# Reading an antibody interface on an ESAT-6-like protein, one mutation at a time

The surface covered here is helical. It offers greasy patches around Leu30, Ala60, Pro61 and Ala67, threaded with charges: Lys21, Lys31, Lys37 and Lys68 beside Glu27, Asp57 and Glu71. It belongs to an ESAT-6-like protein from Clostridium, and the binder is an antibody Fv with a heavy chain (HC) and a light chain (LC). Everything below, structures and outcomes alike, is computed; no binding has been measured.

Target sequence: MADKIRLTVSEIDHTASVFAKNGQDIENVLKALTNEKNKLVSSWEGDAAKAFSSEFDQFAPQVTQFAKLVEQIGQQLKSASKTMQDTDAKVASALHR

Starting design: VH: EVQLQQSGTVLARPGASVKMSCEASGYTFDIYTAHWVKQRPGQGLEWIGAINTYLGQTSYIQKFKGKAKLTAVTSTTSVYMELSSLTNEDSAVYYCTLGILIDNMDYWGQGTLVTVSA VL: EIVLTQSPVTLSVTPGDSVSLSCRASRDINIFLHWFQQTSHESPRLLIKYASTLESGIPSRFSGSGSGTDFTLSINSVETEDFGMYFCQQDLDSISTFGGGTKLEIK

In silico complex, binder last:
């Protein structure tokens, strides 16, 4: 039982890290694409450039919300792993008195 | 509730180095970005640099490259900044601030006062 | 490095007034602009993130708007606790910067 909890905690911790990394990567991709949009629009005039920039800017908040959700899942998984580990320690302590 | 506790006031001479600390309490965080910010008396905020403890990446504004060195201990949620070759211009309050969700500066330490005098 | 220019440098107002503070970026930073308040001898606190998202626990009289290069922090009906310094900060690049600040003071 304790060995299965330790393996499960290790697997949950790994998954938490993957979600946290990918949440940050999603925001970093949005930042990189913002820089590319700025380069394109800086030399492009007219209604089409304004429409492209406006559509991109409207998209950005949705991407940041998704990135935050992905990172939050990582934090929640880390919290769950910690709770499982603490519960096992409390049970072990109670049995030893 | 997350709280950041910074190390105490430093009195230093020109040419010395100082290493200051910032410790988080309230949660165990191994996934965060820590920033350091300088504020001279009566002046605004000046960003020094950041360390992402998950990715192991550091960044510094040009003025502080080679001047500041950021390190972190993720198991204890502790962050450190070392300032080298101190001058009178380094006399300031130095804040640490943590962002636990996508580089937001959600939590701020109380500041560390550094005074450099001959 | 991205320069943020805040204006005005100082705003003198009476409690109950509504005010707007400006932050202009040297290049397009999309929504990666955040607003901080620093009152008398305390650490800064985050007010607005991503140009317009109110941080948890911040009174609804604060709001943010703008994208790209021009950003505004608005305070609807200033209260006595609101006097202090206001800073904008960008984190589009890995190198972050702060604006020079706007002092909100009692008239």
């Amino acid at each position: 039982m304790a060995d299965k909890i330790r393996l499960t905690v290790s697997e949950i911790d790994h998954t938490a890290s993957v979600f946290a990394k990918n949440g940050q990567d999603i925001e970093n991709v949005l930042k990189a694409l913002t820089n590319e949009k700025n380069k394109l629009v800086s030399s492009w005039e007219g209604d089409a450039a304004k429409a492209f920039s406006s559509e991109f800017d409207q998209f950005a908040p949705q991407v940041t919300q998704f990135a935050k959700l992905v990172e939050q899942i990582g934090q929640q998984l880390k919290s769950a792993s910690k709770t499982m580990q603490d519960t096992d320690a409390k049970v072990a302590s109670a049995l030893h008195r | 509730e997350v709280q950041l506790q910074q190390s105490g006031t430093v009195l230093a001479r020109p040419g010395a180095s100082v290493k200051m600390s910032c410790e988080a309490s309230g949660y165990t965080f191994d996934i965060y970005t820590a920033h350091w910010v300088k504020q001279r008396p009566g002046q605004g905020l000046e960003w020094i640099g950041a360390i992402n403890t998950y990715l192991g990446q550091t960044s510094y504004i040009q003025k502080f490259k080679g001047k500041a060195k950021l390190t972190a201990v993720t198991s204890t949620t502790s962050v450190y900044m070392e300032l080298s070759s101190l001058t009178n211009e380094d006399s300031a309050v130095y804040y640490c601030t943590l962002g636990i969700l996508i580089d937001n500066m959600d939590y701020w330490g109380q500041g560390t006062l550094v005074t450099v005098s001959a | 490095e991205i320069v943020l220019t805040q204006s005005p440098v100082t705003l003198s107002v009476t409690p109950g007034d509504s005010v707007s503070l400006s932050c202009r970026a040297s290049r397009d930073i999309n929504i990666f602009l955040h607003w901080f308040q620093q009152t008398s001898h305390e650490s800064p606190r985050l007010l607005i993130k991503y140009a317009s998202t109110l941080e948890s626990g911040i009174p609804s009289r604060f709001s943010g708007s703008g994208s790209g290069t021009d950003f505004t922090l608005s305070i609807n009906s200033v209260e006595t606790e609101d006097f202090g310094m206001y800073f904008c900060q960008q984190d589009l690049d890995s190198i972050s910067t702060f604006g020079g600040g706007t002092k909100l003071e009692i008239k």

Residues are numbered sequentially along each chain as shown. In the starting model, HC Tyr54 packs against target Lys21, and HC Leu101 and Ile102 cover the stretch from Glu27 to Gln75. On the light chain, Asp28 pairs with target Lys37, Phe32 and Tyr50 sit near Glu27 and Thr64, and Asp91 pairs with Lys31 beside Leu92. Each candidate below is compared with the best design so far.

## LC N30S

LC Asn30, in CDR-L1, hydrogen-bonds to target Thr34 and packs against it. What happens when it becomes the smaller Ser?

Result: Predicted binding is improved, and N30S is carried forward. Ser30 gives up Thr34 and hydrogen-bonds to target Asp57 instead, while LC Ser67 now packs on Asp57 too. A small hydroxyl side chain probably suits this acidic spot.

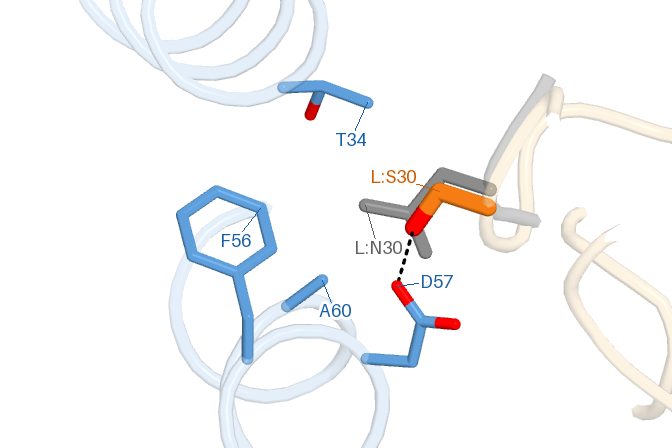
LC N30S with target residues Thr34, Phe56, Asp57 and Ala60; the old side chain is gray, the new one orange and the target's residues blue. Here and below, any dashes link polar atoms that lie close in one sampled model; the discussion ignores those that don't recur across predictions.

## HC D103E / LC Y50F

One mutation lengthens an acid in CDR-H3; the other strips the hydroxyl from a CDR-L2 tyrosine. Does the pair help?

Result: The candidate underperforms in silico, and the best design so far stands. HC Glu103 packs on target Lys68, where Asp103 only grazed Gln24. LC Phe50 keeps Thr64 but loses both the hydrogen bond and the packing to Glu27. Phe cannot replace that polar contact, which may explain the drop, though the two mutations are not separated.

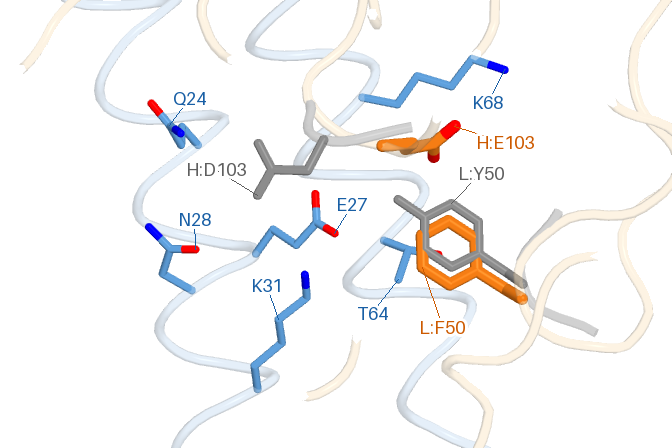
HC D103E and LC Y50F with target residues Gln24, Glu27, Asn28, Lys31, Thr64 and Lys68.

## HC N104Y / LC Y50H

Here LC Tyr50 becomes His, which can still form hydrogen bonds, while HC Asn104 in CDR-H3 becomes a large aromatic. Is polarity at LC position 50 enough?

Result: This candidate is less likely to bind, by the model, and is set aside. LC His50 keeps the hydrogen bond to target Glu27 and the packing on Thr64, but no longer packs on Glu27. HC Tyr104 finds no lasting contact, where Asn104 had only brushed Lys68. His is smaller than Tyr, so lost coverage may contribute; the share of each mutation is unknown.

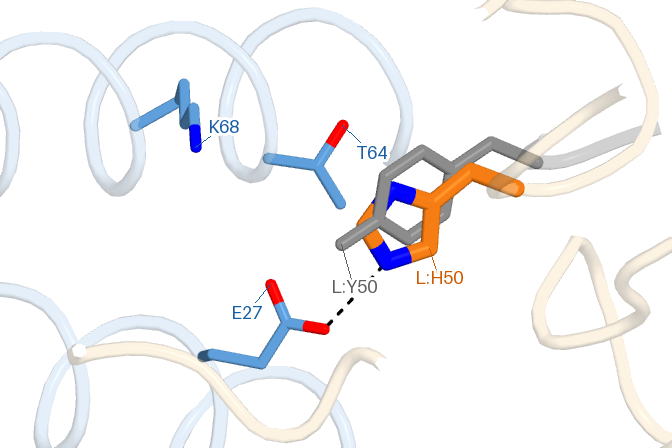
LC Y50H with target residues Glu27, Thr64 and Lys68.

## HC L55Y

HC Leu55, in CDR-H2, has no steady contact with the target. Could a tyrosine find one?

Result: Yes, predicted binding is improved, and Tyr55 joins the best design so far. It hydrogen-bonds to target Asp25 and Asn28 and packs on Asn28. Nearby, HC Phe29 shifts its packing from Gln75 to Ser17. The likely reason is that Tyr adds a polar group that Leu lacks, facing polar target residues.

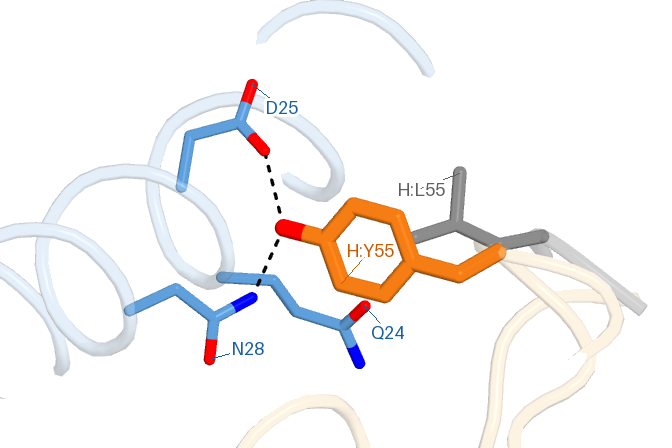
HC L55Y with target residues Gln24, Asp25 and Asn28.

## HC N52R / HC I102Y

This candidate puts a positive charge in CDR-H2 and trades a greasy CDR-H3 residue for a larger, partly polar one. Do the new groups pay off?

Result: Predicted binding is essentially unchanged, so neither mutation is kept. HC Arg52 makes no steady contact; Asn52 had only skimmed target Gln24. HC Tyr102 leaves Ala67, Lys68 and Glu71, keeps Glu27, and gains packing on Asn28 and Lys31, a hydrogen bond to Asn28 and a backbone one to Gln24. HC Asp103 also gains a salt bridge with Lys31, while HC Leu101 loses Gln75. Gains and losses may simply cancel.

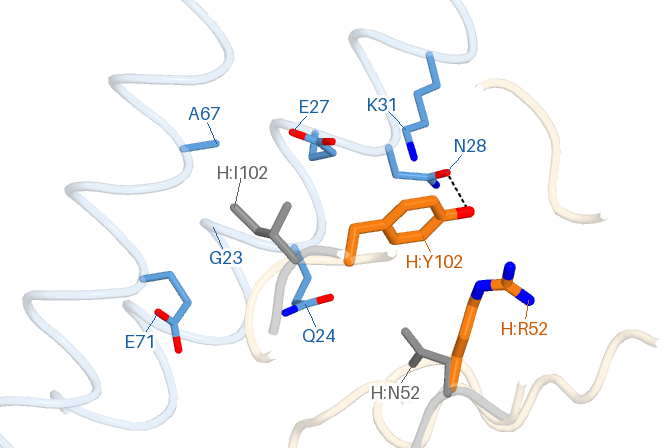
HC N52R and I102Y with target residues Gly23, Gln24, Glu27, Asn28, Lys31, Ala67 and Glu71.

## LC L92G

LC Leu92, in CDR-L3, packs on target Lys31 and Thr34. How much does that side chain matter?

Result: A great deal, it seems: predicted binding is sharply reduced, and Leu92 stays. Gly92 hardly meets Lys31 and loses Thr34. Some contacts appear elsewhere, including LC Asp28 to Ser53, but HC Tyr55 loses its hydrogen bond to Asp25. Glycine has no side chain with which to cover the surface, a plausible cause of the loss.

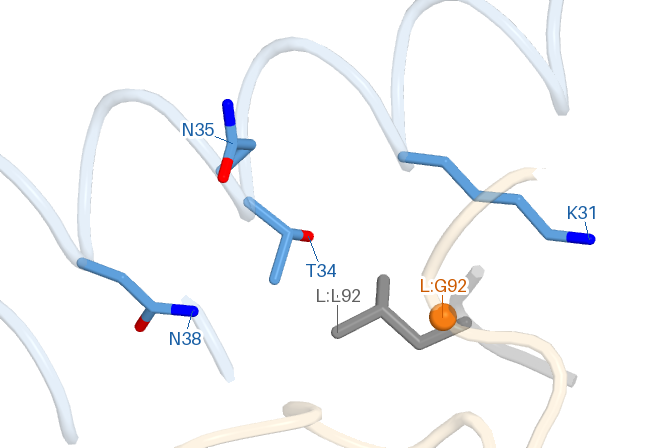
LC L92G with target residues Lys31, Thr34, Asn35 and Asn38.

## LC F32L / LC Y50L

Two aromatics become leucines: Phe32, packed on target Leu30, Lys31 and Thr34, and Tyr50, bonded to Glu27. Can greasiness alone replace the rings?

Result: The candidate falls far behind in silico and is rejected. The model settles on no reliable placement, so new contacts cannot be read. Leu offers neither an aromatic ring nor Tyr's hydroxyl, which may matter, but the pair does not show which position is at fault.

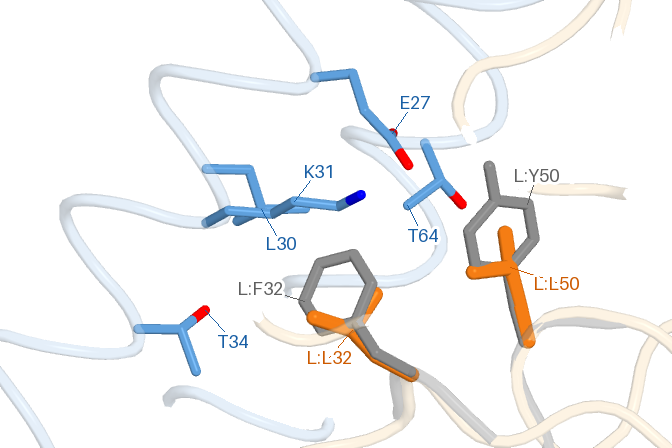
LC F32L and Y50L, laid onto the earlier design's pose, with target residues Glu27, Leu30, Lys31, Thr34 and Thr64.

## HC T33L

HC Thr33, in CDR-H1, makes no steady target contact. Is it therefore free to become Leu?

Result: Predicted binding is much reduced, and Thr33 remains. Leu33 does not touch the target steadily either. The changes lie around it: HC Phe29 swaps Ser17 for Gln75, HC Tyr54 loses its packing on Gln24, and HC Tyr55 loses its hydrogen bond to Asp25. These shifts do not fully explain so large a drop; replacing a small polar residue with a greasy one may disturb the neighboring loops.

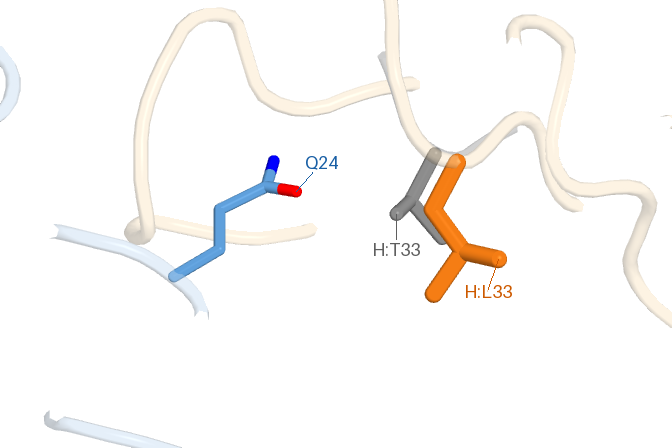
HC T33L with target residue Gln24.

## HC Y55K

Target Asp25 is acidic. Does a lysine at HC position 55 serve it better than the adopted tyrosine?

Result: It makes no real difference to predicted binding, so Tyr55 stays. Lys55 forms a salt bridge with Asp25 but gives up Tyr55's contacts with Asn28. HC Phe29 gains Gln75 while HC Leu101 loses it. The opposite charge probably compensates for the missing hydrogen bonds and ring.

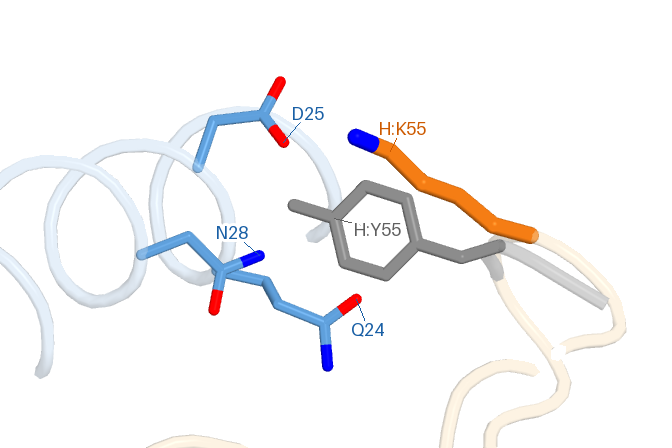
HC Y55K with target residues Gln24, Asp25 and Asn28.

## LC F32W

LC Phe32 already packs on target Leu30, Lys31 and Thr34. Does a larger aromatic ring system do more?

Result: Predicted binding holds level, and Phe32 is retained. Trp32 keeps all three contacts and adds packing on Glu27 and a hydrogen bond to Thr34; LC Ile31 also reaches Asp57. The contacts alone do not say why these additions bring no gain.

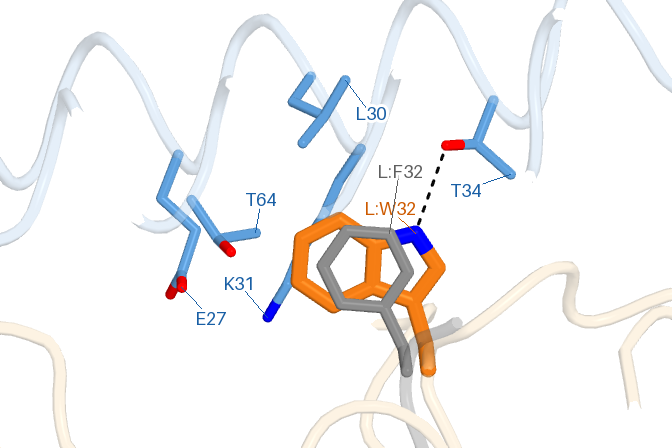
LC F32W with target residues Glu27, Leu30, Lys31, Thr34 and Thr64.

## HC I102F

HC Ile102 packs on target Glu27, Ala67, Lys68 and Glu71. Would an aromatic ring fill this site better?

Result: The candidate underperforms in silico, and Ile102 stays. Phe102 nevertheless packs on the same four residues and gains a backbone hydrogen bond to Glu71. The contacts therefore do not explain the decline.

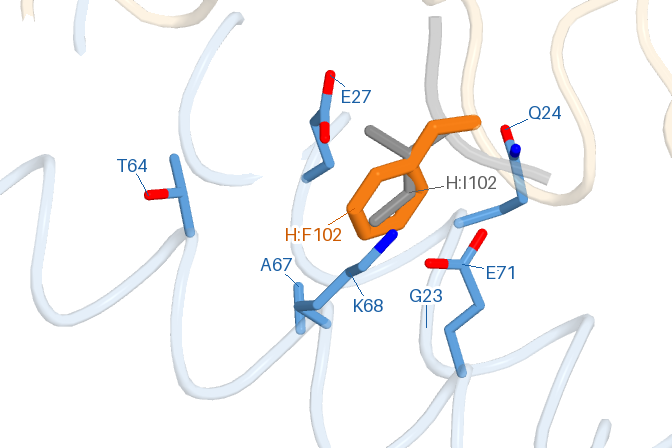
HC I102F with target residues Gly23, Gln24, Glu27, Thr64, Ala67, Lys68 and Glu71.

## LC Y50R / LC D91G

Arg50 would bring a positive charge toward target Glu27, while Gly91 would remove the acid that pairs with Lys31. How does the trade come out?

Result: Badly: the candidate is far less likely to bind, by the model, and is dropped. No dependable pose emerges, so the fate of the contacts is unknown. The charge pattern changes at both positions, but the blame cannot be divided between them.

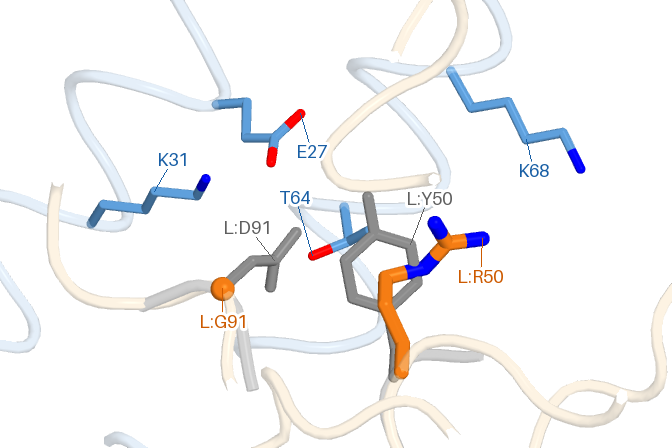
LC Y50R and D91G with target residues Glu27, Lys31, Thr64 and Lys68.

## HC I31L / HC I102L

Both mutations exchange one greasy side chain for another of the same size but different branching. Can so modest a change matter?

Result: It can. Predicted binding is improved, and both leucines are carried forward. HC Leu31 keeps target Lys21 and adds Ser17. HC Leu102 keeps Glu27, Ala67 and Lys68, exchanging its packing on Glu71 for a backbone hydrogen bond. HC Tyr54 now packs on Ala20 and Glu71 and hydrogen-bonds to Glu71, while HC Tyr55 no longer packs on Asn28. The new branching may let the loops settle more closely, but neither leucine can claim the gain alone.

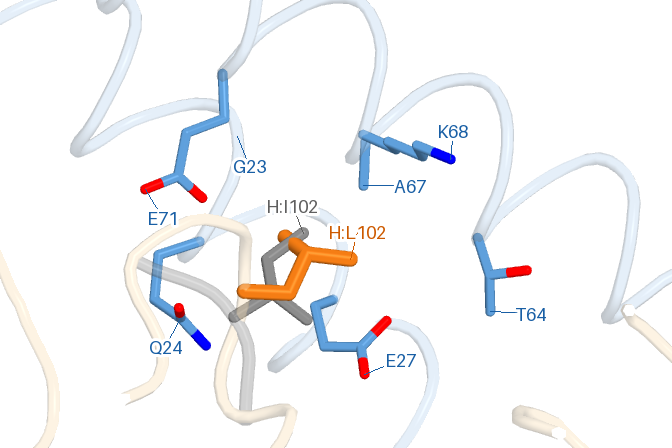
HC I102L with target residues Gly23, Gln24, Glu27, Thr64, Ala67, Lys68 and Glu71.

## LC S94D

LC Ser94, in CDR-L3, makes no steady target contact. Does a negative charge there have any effect?

Result: Predicted binding is much the same, and Ser94 stays. Asp94 makes no steady contact either, though HC Tyr55 gains packing on target Asp25. A side chain this far from the target probably has little direct influence.

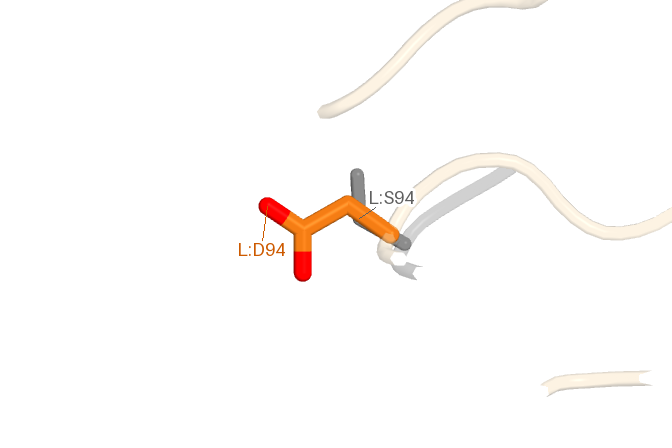
LC S94D, with no target residue close enough to be drawn.

## LC D91S / LC S94D

Now Asp94 is combined with the loss of the acid at position 91, which forms a salt bridge with target Lys31. Does moving the charge cost anything?

Result: Nothing appreciable: predicted binding is unchanged, and the best design so far stands. Ser91 loses the salt bridge but keeps its backbone hydrogen bond to Lys31. Asp94 still touches nothing steadily, and LC Phe32 loses Thr34. The surviving backbone bond may be enough to hold this spot.

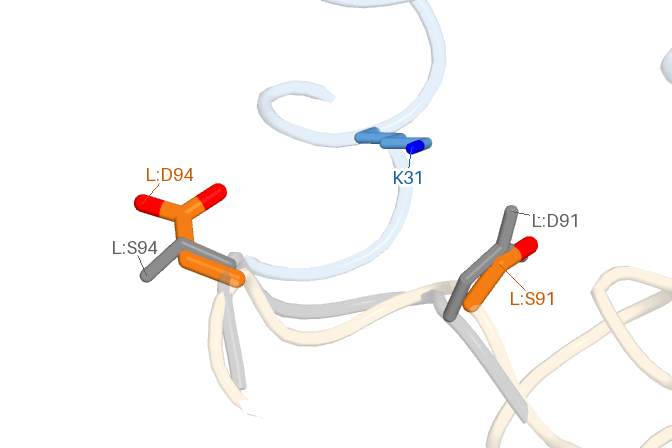
LC D91S and S94D with target residue Lys31.

## HC Y55L / HC L102A

One mutation returns position 55 to its original leucine; the other trims Leu102 to alanine. What does the interface lose?

Result: Predicted binding is reduced, and both earlier residues stay. HC Leu55 only grazes target Asn28, losing Gln24 and the hydrogen bonds to Asp25 and Asn28. HC Ala102 loses its packing on Glu27, Ala67 and Lys68, keeping just a backbone hydrogen bond, now to Gln24. HC Tyr54 also loses its hydrogen bond to Glu71. Alanine's small size probably leaves the greasy patch less covered, but the shares are not separable.

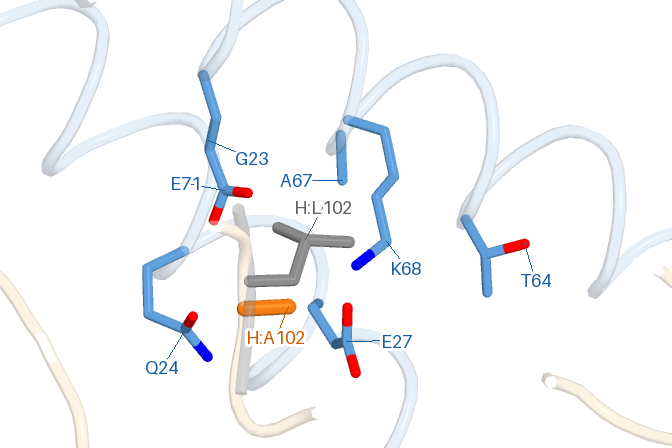
HC L102A with target residues Gly23, Gln24, Glu27, Thr64, Ala67, Lys68 and Glu71.

## LC D91S

Taken alone, does removing the acid at LC position 91 change the outcome?

Result: Predicted binding stays about level, so Asp91 is kept. Ser91 again loses the salt bridge with target Lys31 and retains the backbone hydrogen bond. HC Asp103 now forms its own salt bridge with Lys31, though it also sits close to like-charged Glu27. The retained backbone bond again offers a likely explanation.

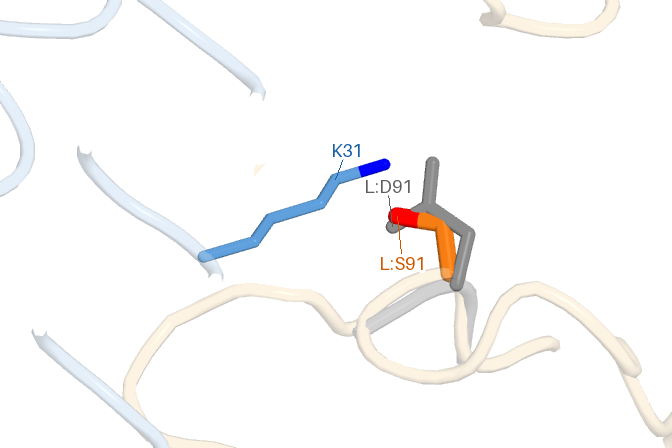
LC D91S with target residue Lys31.

## The overall best design

The overall best design carries LC N30S and HC L55Y/I31L/I102L, and the model predicts far stronger binding than for the starting design.

Final design: VH: EVQLQQSGTVLARPGASVKMSCEASGYTFDLYTAHWVKQRPGQGLEWIGAINTYYGQTSYIQKFKGKAKLTAVTSTTSVYMELSSLTNEDSAVYYCTLGILLDNMDYWGQGTLVTVSA VL: EIVLTQSPVTLSVTPGDSVSLSCRASRDISIFLHWFQQTSHESPRLLIKYASTLESGIPSRFSGSGSGTDFTLSINSVETEDFGMYFCQQDLDSISTFGGGTKLEIK

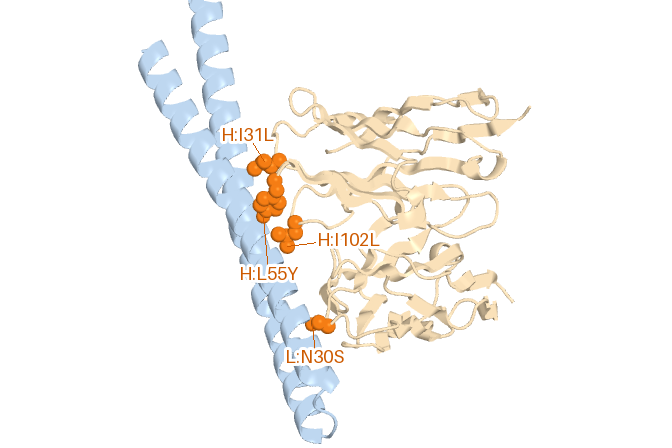
The whole final complex, with the target pale blue, the binder pale orange and the side chains that differ from the start as orange spheres.

## What this target wants from a binder

The predictions favor a greasy core edged with well-placed polar groups. At HC position 102, leucine is the preferred choice, though it arrived together with Leu31. Phenylalanine does worse than isoleucine there, and alanine accompanies a loss in a paired change. LC Leu92 needs to keep its greasy side chain; glycine is strongly disfavored.

HC position 55 wants a side chain that can engage Asp25: tyrosine improves on leucine, and lysine matches tyrosine. LC position 30 favors a small hydroxyl group near Asp57. At LC position 32, phenylalanine and tryptophan serve equally well.

LC Tyr50 is best left alone. Every replacement tried there fares worse, though always alongside another mutation. HC Thr33 also deserves caution, since leucine is costly despite the lack of direct contact. By contrast, LC position 91 tolerates serine and LC position 94 tolerates aspartate, so a visible salt bridge is not always essential, and a new charge far from the target is not expected to help.